# Shaping a minibinder for a pentatricopeptide repeat protein

A tryptophan in a loop near the start of the chain is the most distinctive residue of this site, which also takes in helices bearing nonpolar, aromatic and positively charged side chains. The target is a pentatricopeptide repeat-containing protein from Pentapetalae, possibly a single domain of it, and the binder has 68 residues.

Target sequence: MKADKIWKFSSFLCIMEHYANRGDIHNSEKMFHRMRQAGYVSRARPYQTLLQAYINAKAPAYGIRERMKADNIFPNKSFAGQLAQVDAFRKTAVSDLLD

Starting binder: MSEDEKIEKVIKKAIKFLNKDSPLSDEEEEEILKIIEEILKILKKIPENSKTGKILTKLFDKLIDKIF

Predicted complex (target, then binder):
């Protein structure tokens, strides 16, 4: 039986931000999953932090927009900028092949 | 208390919990979370590739695994 106690949103986010700032996608996704199980992903902040992990790792975030729509998360201006940065990593990979 | 003594104290607290074999109480989980937050504050102040930074990163990862 799960304990009644749930870690605070800020505690999960703090740990996730540490991994994201290091570009550690694996552990960032692991913490995001736990935040989702705790019901905390109805806010934009966990997705913004997850996108930061992909940005710092210079890696594309395949499927992220579909995940956001499923959680009713809609980008604002800053969030859209993060999405554009992650999309550029796909374009960069293609650009390397064009020469 | 010097910065080095503060870091040593945090390391000792982390090792104490990592050496426990028994299931964690709710109080122990909260204490470990506070230790994790202290480690993260220290890691913001020091080079991550330093000897101390590497030790604290390992302790952080082990504490996370202990809780999850």
């Amino acid at each position: 039986m799960k304990a009644d106690k749930i870690w605070k949103f800020s505690s999960f986010l703090c740990i996730m931000e540490h991994y994201a700032n290091r570009g550690d996608i694996h552990n960032s996704e692991k913490m995001f999953h736990r935040m989702r199980q705790a019901g905390y992903v109805s806010r934009a902040r966990p997705y913004q932090t997850l996108l930061q992990a992909y940005i710092n790792a210079k890696a594309p975030a395949y499927g992220i927009r579909e995940r956001m729509k499923a959680d009713n998360i809609f980008p604002n201006k800053s969030f859209a900028g993060q999405l554009a940065q992650v999309d550029a990593f796909r374009k960069t990979a293609v650009s390397d092949l064009l020469d | 208390m010097s910065e080095d003594e503060k870091i040593e104290k945090v390391i000792k607290k982390a090792i104490k919990f990592l050496n426990k074999d028994s299931p964690l109480s709710d109080e122990e989980e909260e204490e470990i979370l506070k230790i994790i937050e202290e480690i993260l504050k220290i890691l913001k102040k020091i080079p991550e590739n330093s000897k101390t930074g590497k030790i604290l990163t390992k302790l952080f990862d082990k504490l996370i695994d202990k809780i999850f």

All structures here are computed rather than measured, so every effect on binding is a prediction. Each trial mutates the working design, the best binder so far, and is compared with it.

## Trial 1: Glu48Trp/Phe68Tyr

The starting binder has no reliably placed interface. What happens when two of its loop residues become tryptophan and tyrosine?

Prediction: Essentially nothing changes. The binder still lacks a dependable position on the target, and neither mutation is kept.

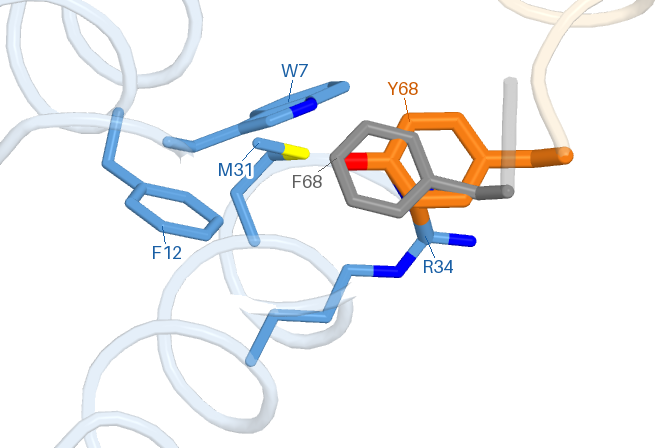
Phe68Tyr, with the old side chain in gray, the new one in orange, and target Trp7, Phe12, Met31 and Arg34 in blue. In every panel, a dashed line is a polar contact in that particular model; only those that persist from model to model count as bonds in the text.

## Trial 2: Glu48Tyr/Asp61Ile

With no contacts yet established, what if a loop acid becomes aromatic and a helix 3 acid becomes nonpolar?

Prediction: The pair is expected to hurt. Neither version docks convincingly, so contacts cannot explain why.

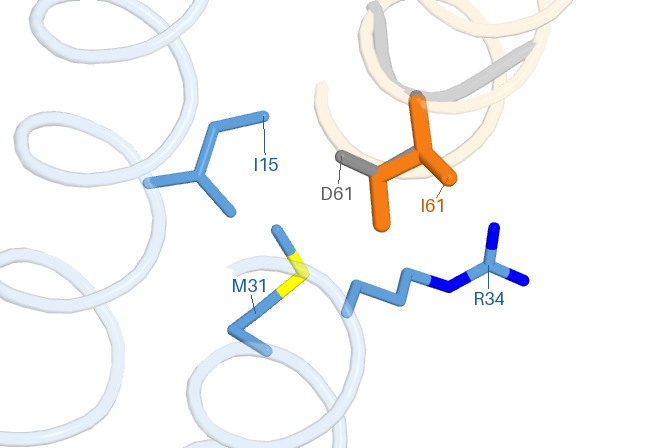
Asp61Ile with target Ile15, Met31 and Arg34, the old binder overlaid on the new pose.

## Trial 3: Leu33Ile/Leu40Phe

Does it matter if two helix 2 leucines, also without defined partners, change shape but stay nonpolar?

Prediction: The variant comes out about level. Its placement remains uncertain, and the starting binder stays the working design.

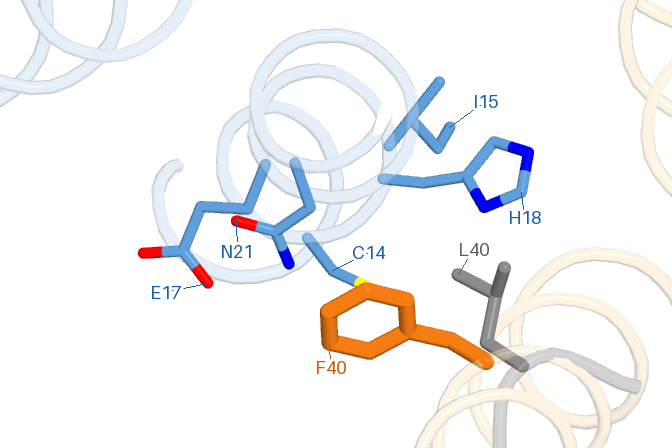
Leu40Phe with target Cys14, Ile15 and His18.

## Trial 4: Asp26Arg/Thr57Gln

Neither old residue has a known partner. What comes of reversing a charge in helix 2 and lengthening a polar side chain in helix 3?

Prediction: The modelled interaction gets far stronger, and this becomes the working design. The binder now takes a definite position, with its Arg26 against target Asp4 and its Gln57 hydrogen-bonded to target His18 and Arg22. Arginine may remove repulsion near the target's acid, while glutamine reaches farther than threonine. Their separate shares of the gain are unknown.

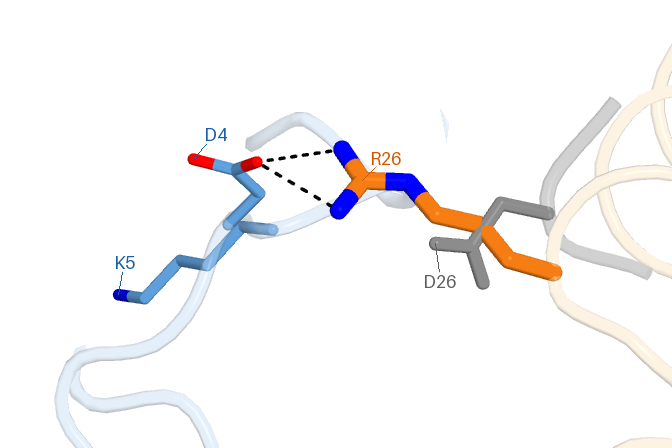
Asp26Arg with target Asp4 and Lys5.

## Trial 5: Leu33Asn/Glu37Phe

In binder helix 2, Leu33 rests against target Trp7 and Glu37 grazes target Ser11. What if the first turns polar and the second aromatic?

Prediction: This pair comes out far ahead in the prediction, and both mutations join the working design. Asn33 lies against target Ile6 and Trp7 and hydrogen-bonds to the Ile6 backbone, while Phe37 covers target Ser11, Cys14 and Ile15. Binder Glu29 gains a hydrogen bond to target Trp7, although binder Glu48 loses its salt bridge to target Arg22. An amide plausibly suits the exposed loop backbone and a ring the largely nonpolar helix face, but neither is tested alone.

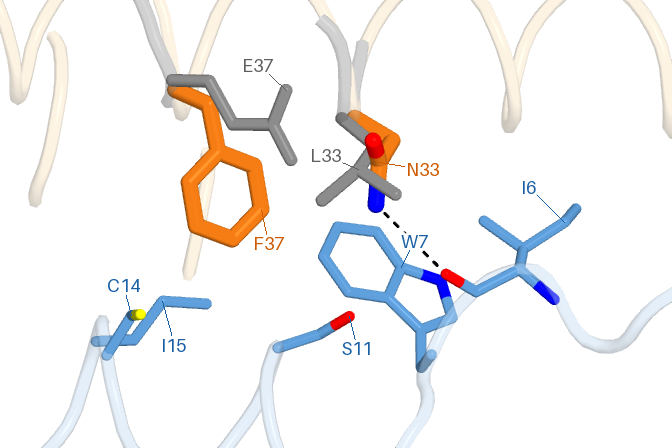
Leu33Asn/Glu37Phe with target Ile6, Trp7, Ser11, Cys14 and Ile15.

## Trial 6: Asn33Arg/Phe68Ala

Binder Asn33 bonds to the target's Ile6 backbone, and the terminal Phe68 nestles among target Trp7, Phe12, Met31 and Arg34. How do arginine and alanine fare in their places?

Prediction: The modelled interaction gets much weaker. Arg33 preserves the asparagine's contacts, but Ala68 only brushes target Trp7 and Arg34, and binder Arg26 and Glu29 lose hydrogen bonds. The vacated pocket is a likely cause.

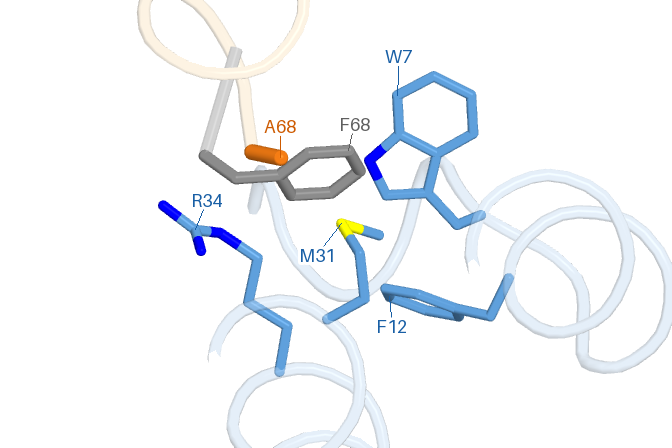
Phe68Ala with target Trp7, Phe12, Met31 and Arg34.

## Trial 7: Phe37Leu/Asp65Asn

Binder Phe37 covers target Ser11, Cys14 and Ile15, and binder Asp65 forms a salt bridge with target Lys30. What follows from shrinking one and neutralizing the other?

Prediction: The variant comes out behind. Leu37 skims target Ser11 and Cys14 and misses Ile15, while Asn65 holds Lys30 by a hydrogen bond alone. Reduced coverage, lost charge pairing or both may outweigh contacts gained elsewhere.

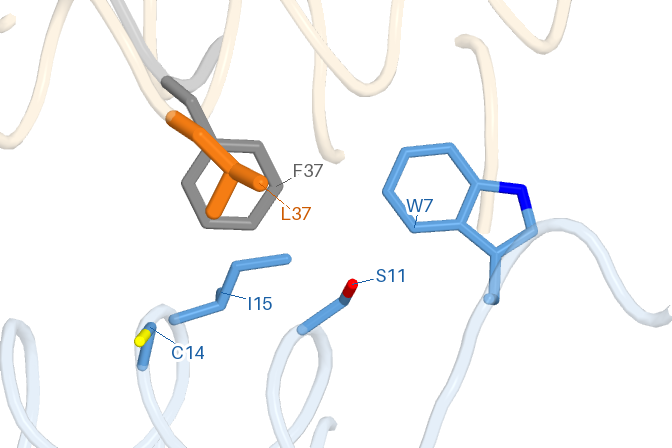
Phe37Leu with target Ser11, Cys14 and Ile15.

## Trial 8: Leu43Val/Ile64Asp

Binder Leu43 meets target His18, and binder Ile64 meets target Ile15. What do a shorter branch and an acid do here?

Prediction: They are expected to hurt badly. The binder no longer docks reliably, perhaps because burying a charge beside nonpolar Ile15 is costly, though valine may contribute.

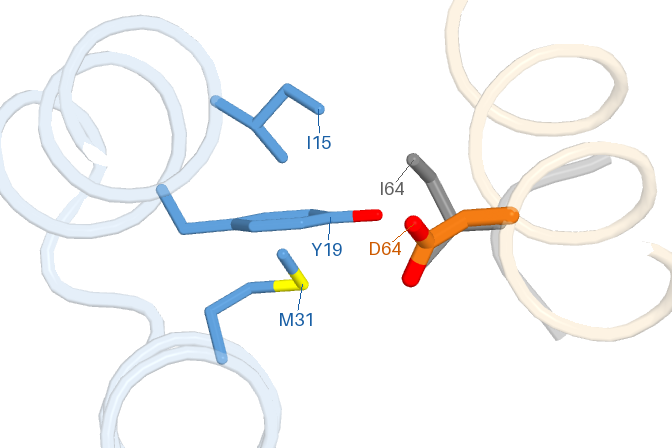
Ile64Asp with target Ile15, Tyr19 and Met31, the variant overlaid on the earlier pose.

## Trial 9: Glu29Gln/Ile36Val

Binder Glu29 touches target Ile6 and hydrogen-bonds to Trp7, while binder Ile36 lies against target Trp7 and Ile15. What is the effect of two conservative substitutions?

Prediction: Modelled binding holds about steady, so the working design stays. Gln29 retains only the Ile6 contact, and Val36 keeps both partners. The hydrogen bond to Trp7 therefore seems dispensable.

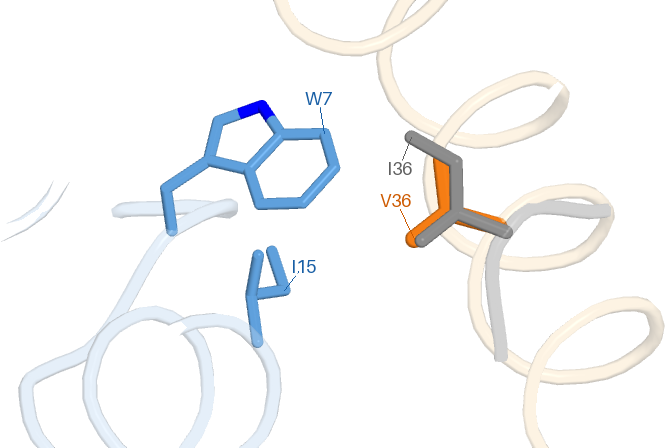
Ile36Val with target Trp7 and Ile15.

## Trial 10: Phe60Met/Asp61Thr

In binder helix 3, Phe60 sits against target Ile15, His18 and Tyr19, and its neighbor Asp61 hydrogen-bonds to that tyrosine. How do methionine and threonine compare?

Prediction: They fall far behind. Both keep the same partners, so the local contacts do not explain the drop, although binder Arg26 and Glu29 lose some contact with the target's loop. A flexible methionine may fill the space less well than a flat ring.

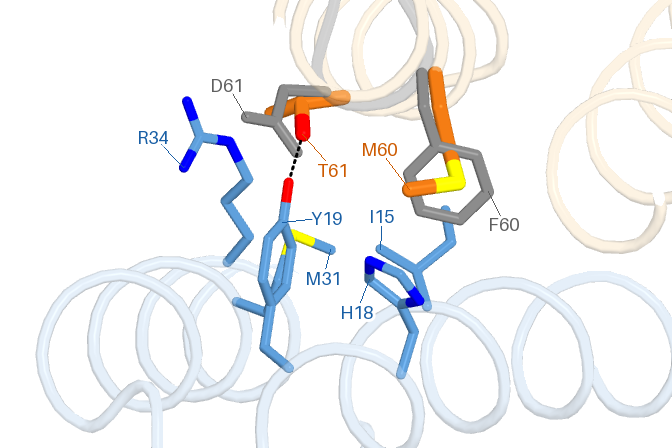
Phe60Met/Asp61Thr with target Ile15, His18 and Tyr19, the old binder overlaid on the new pose.

## Trial 11: Leu43Tyr/Phe60His

Binder Leu43 and Phe60 both touch target His18. What if they become a bulky tyrosine and a polar histidine?

Prediction: The modelled interaction weakens sharply, leaving no trustworthy placement. Tyrosine may crowd His18, or histidine may be too polar for the surface around target Ile15.

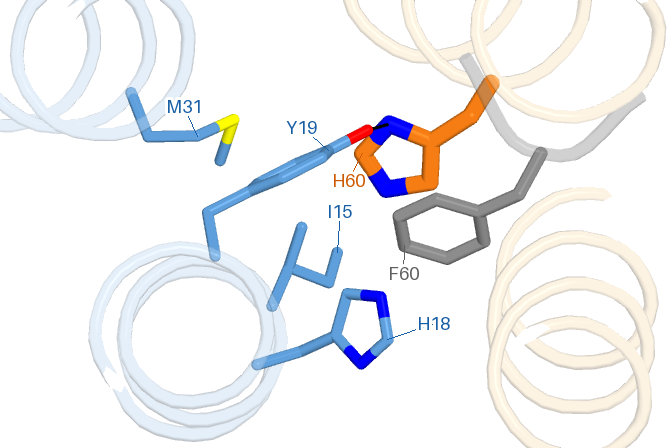
Phe60His with target Ile15, His18 and Tyr19.

## Trial 12: Asp65Lys/Phe68Gly

Binder Asp65 pairs with target Lys30, and binder Phe68 fills the pocket by target Phe12. What happens when the charge is reversed and the ring removed?

Prediction: This is expected to hurt. Lys65 finds no lasting partner, and Gly68 scarcely reaches target Arg34. Charge repulsion and an empty pocket are plausible costs, perhaps softened by new contacts from binder Ile64 to target Trp7 and Arg34.

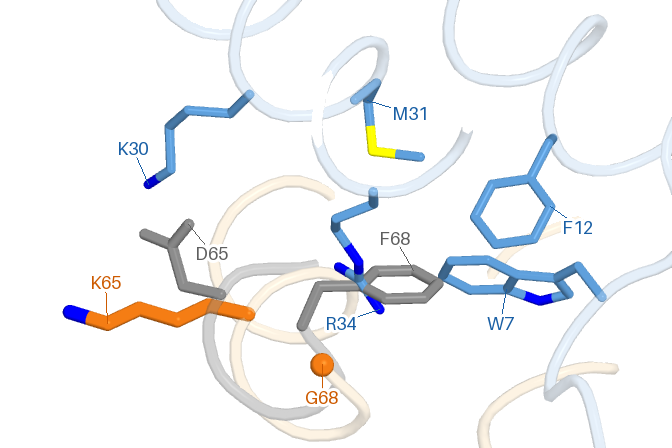
Asp65Lys/Phe68Gly with target Trp7, Phe12, Lys30, Met31 and Arg34.

## Trial 13: Glu29Gln/Glu30Asp

Both binder glutamates touch target Ile6, and Glu29 also bonds to target Trp7. Does neutralizing one and shortening the other make a difference?

Prediction: The result is roughly a tie, and the pair is not kept. Both new residues disengage, and binder Arg26 and Asn33 lose their bonds to the target backbone, while binder Asn33 and Phe37 form new interactions with target Trp7. This edge of the interface appears able to rearrange at little cost.

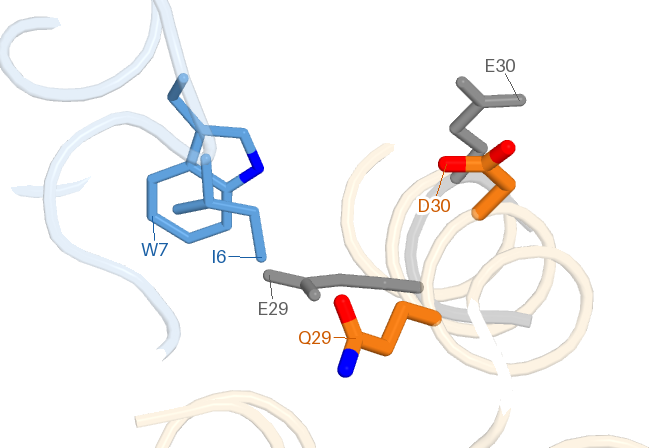
Glu29Gln/Glu30Asp with target Ile6 and Trp7.

## Trial 14: Gln57His/Asp65Glu

Binder Gln57 hydrogen-bonds to target His18 and Arg22, and binder Asp65 pairs with target Lys30. What changes with histidine and a longer acid?

Prediction: Expected binding is about the same, leaving the working design in place. His57 bonds to Arg22 but not His18, Glu65 keeps the salt bridge, and binder Glu48 regains its own with Arg22. Preserving the polar pairing probably matters more than the exact side chains.

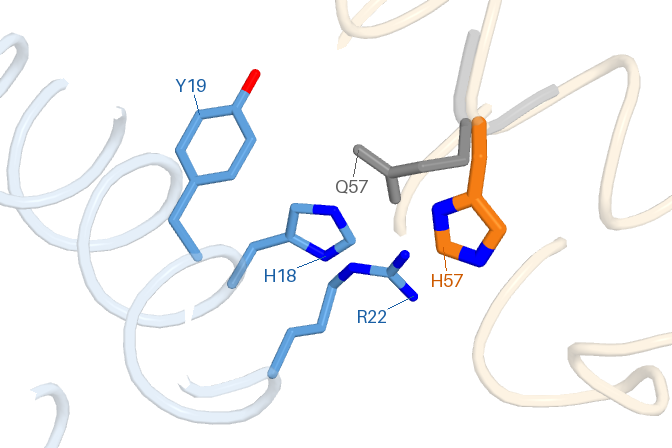
Gln57His with target His18, Tyr19 and Arg22.

## Trial 15: Asp61Met/Phe68Val

Binder Asp61 bonds to target Tyr19, and binder Phe68 occupies the pocket beside target Met31. How does the site take two nonpolar replacements without rings?

Prediction: The variant lands far behind, with no dependable docking. Methionine is a poor hydrogen-bond partner and valine is probably too short for the pocket, so either could be responsible.

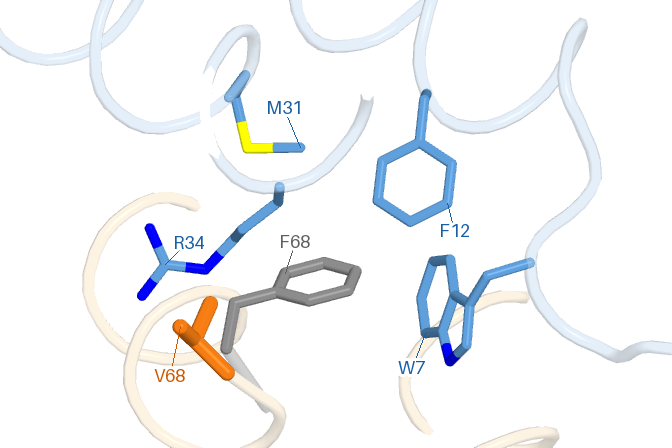
Phe68Val with target Trp7, Phe12, Met31 and Arg34, the variant overlaid on the earlier pose.

## Trial 16: Leu43Asn/Phe60Tyr

Binder Leu43 and Phe60 present nonpolar surfaces to target His18. What if both carry polar groups?

Prediction: A much weaker interaction is expected, and the binder's position becomes uncertain. Asparagine offers less nonpolar surface, and tyrosine's hydroxyl may lack room or a partner.

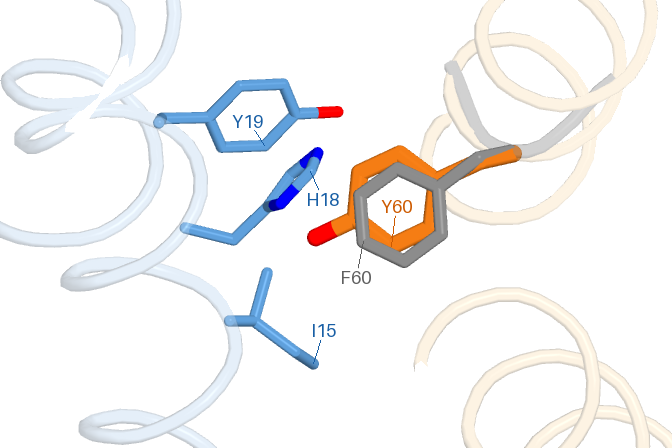
Phe60Tyr with target Ile15, His18 and Tyr19, the variant overlaid on the earlier pose.

## Trial 17: Glu48Asp/Phe68Trp

Binder Glu48 leans on target Arg22, while binder Phe68 fills its pocket and bonds through its backbone to target Arg34. What do a shorter acid and a larger ring bring?

Prediction: Together they are expected to hurt greatly. Asp48 gains a salt bridge to Arg22 and Trp68 reaches target Ile15, but position 68 lets go of Arg34, and binder Arg26 and Glu29 lose hydrogen bonds. The larger ring may fit only by displacing the binder's end.

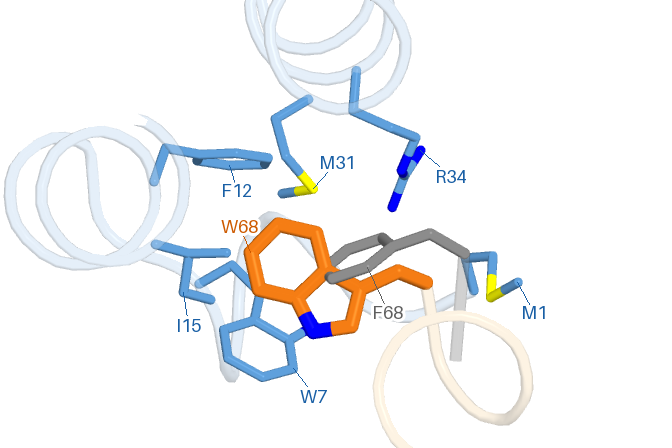
Phe68Trp with target Trp7, Phe12, Ile15, Met31 and Arg34.

## Trial 18: Phe60Tyr/Asp61Asn

Binder Phe60 and Asp61 both engage target Tyr19. What results from adding a hydroxyl to one and making the other an amide?

Prediction: The modelled interaction gets far weaker, and no reliable placement survives. Both trials containing Phe60Tyr end this way, which casts suspicion on the hydroxyl without isolating it.

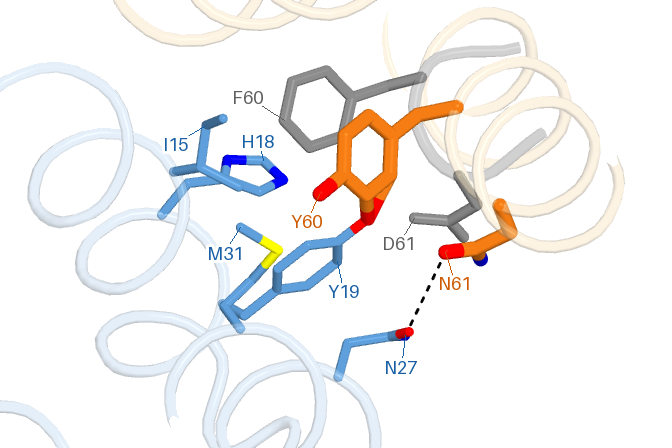
Phe60Tyr/Asp61Asn with target Ile15, His18, Tyr19 and Asn27.

## What does this target want from a binder?

The best design overall comes from trial 5. It carries Asp26Arg/Leu33Asn/Glu37Phe/Thr57Gln and finishes far ahead of the start in the prediction, with a confidently modelled interface.

Final binder: MSEDEKIEKVIKKAIKFLNKDSPLSREEEEEINKIIFEILKILKKIPENSKTGKILQKLFDKLIDKIF

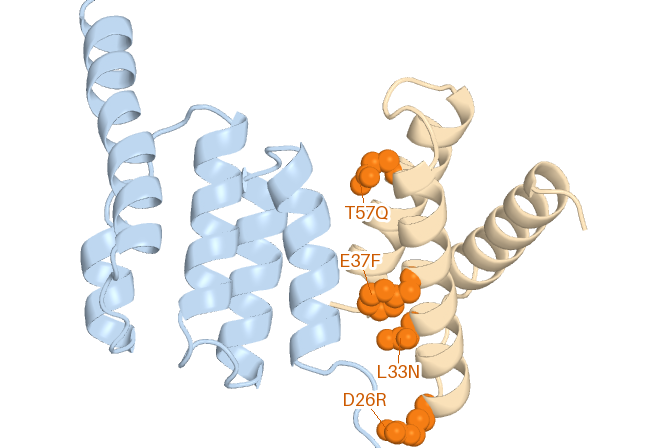
The final complex, with the target pale blue, the binder pale orange, and side chains that differ from the start as orange spheres.

The predictions favor a nonpolar center built on three binder phenylalanines: Phe37 over target Ser11, Cys14 and Ile15; Phe60 against target Ile15, His18 and Tyr19; and Phe68 among target Trp7, Phe12, Met31 and Arg34. Binder Ile36, Leu43 and Ile64 extend that surface.

Around it, they favor matched polar groups on the binder: Asn33 for the target's Ile6 backbone, glutamine or histidine at 57 for target Arg22, Asp61 for target Tyr19, and either acid at 65 for target Lys30. Binder Arg26 arrives with a large gain, though its contacts seem replaceable, and positions 29, 30 and 36 tolerate conservative changes.

The predictions disfavor replacing Phe60, shrinking Phe37, putting a small residue or tryptophan at 68, altering Leu43 or Asp61, placing an acid at 64, and removing the acid at 65. Because every trial changes two residues, each of these single-position preferences remains an inference.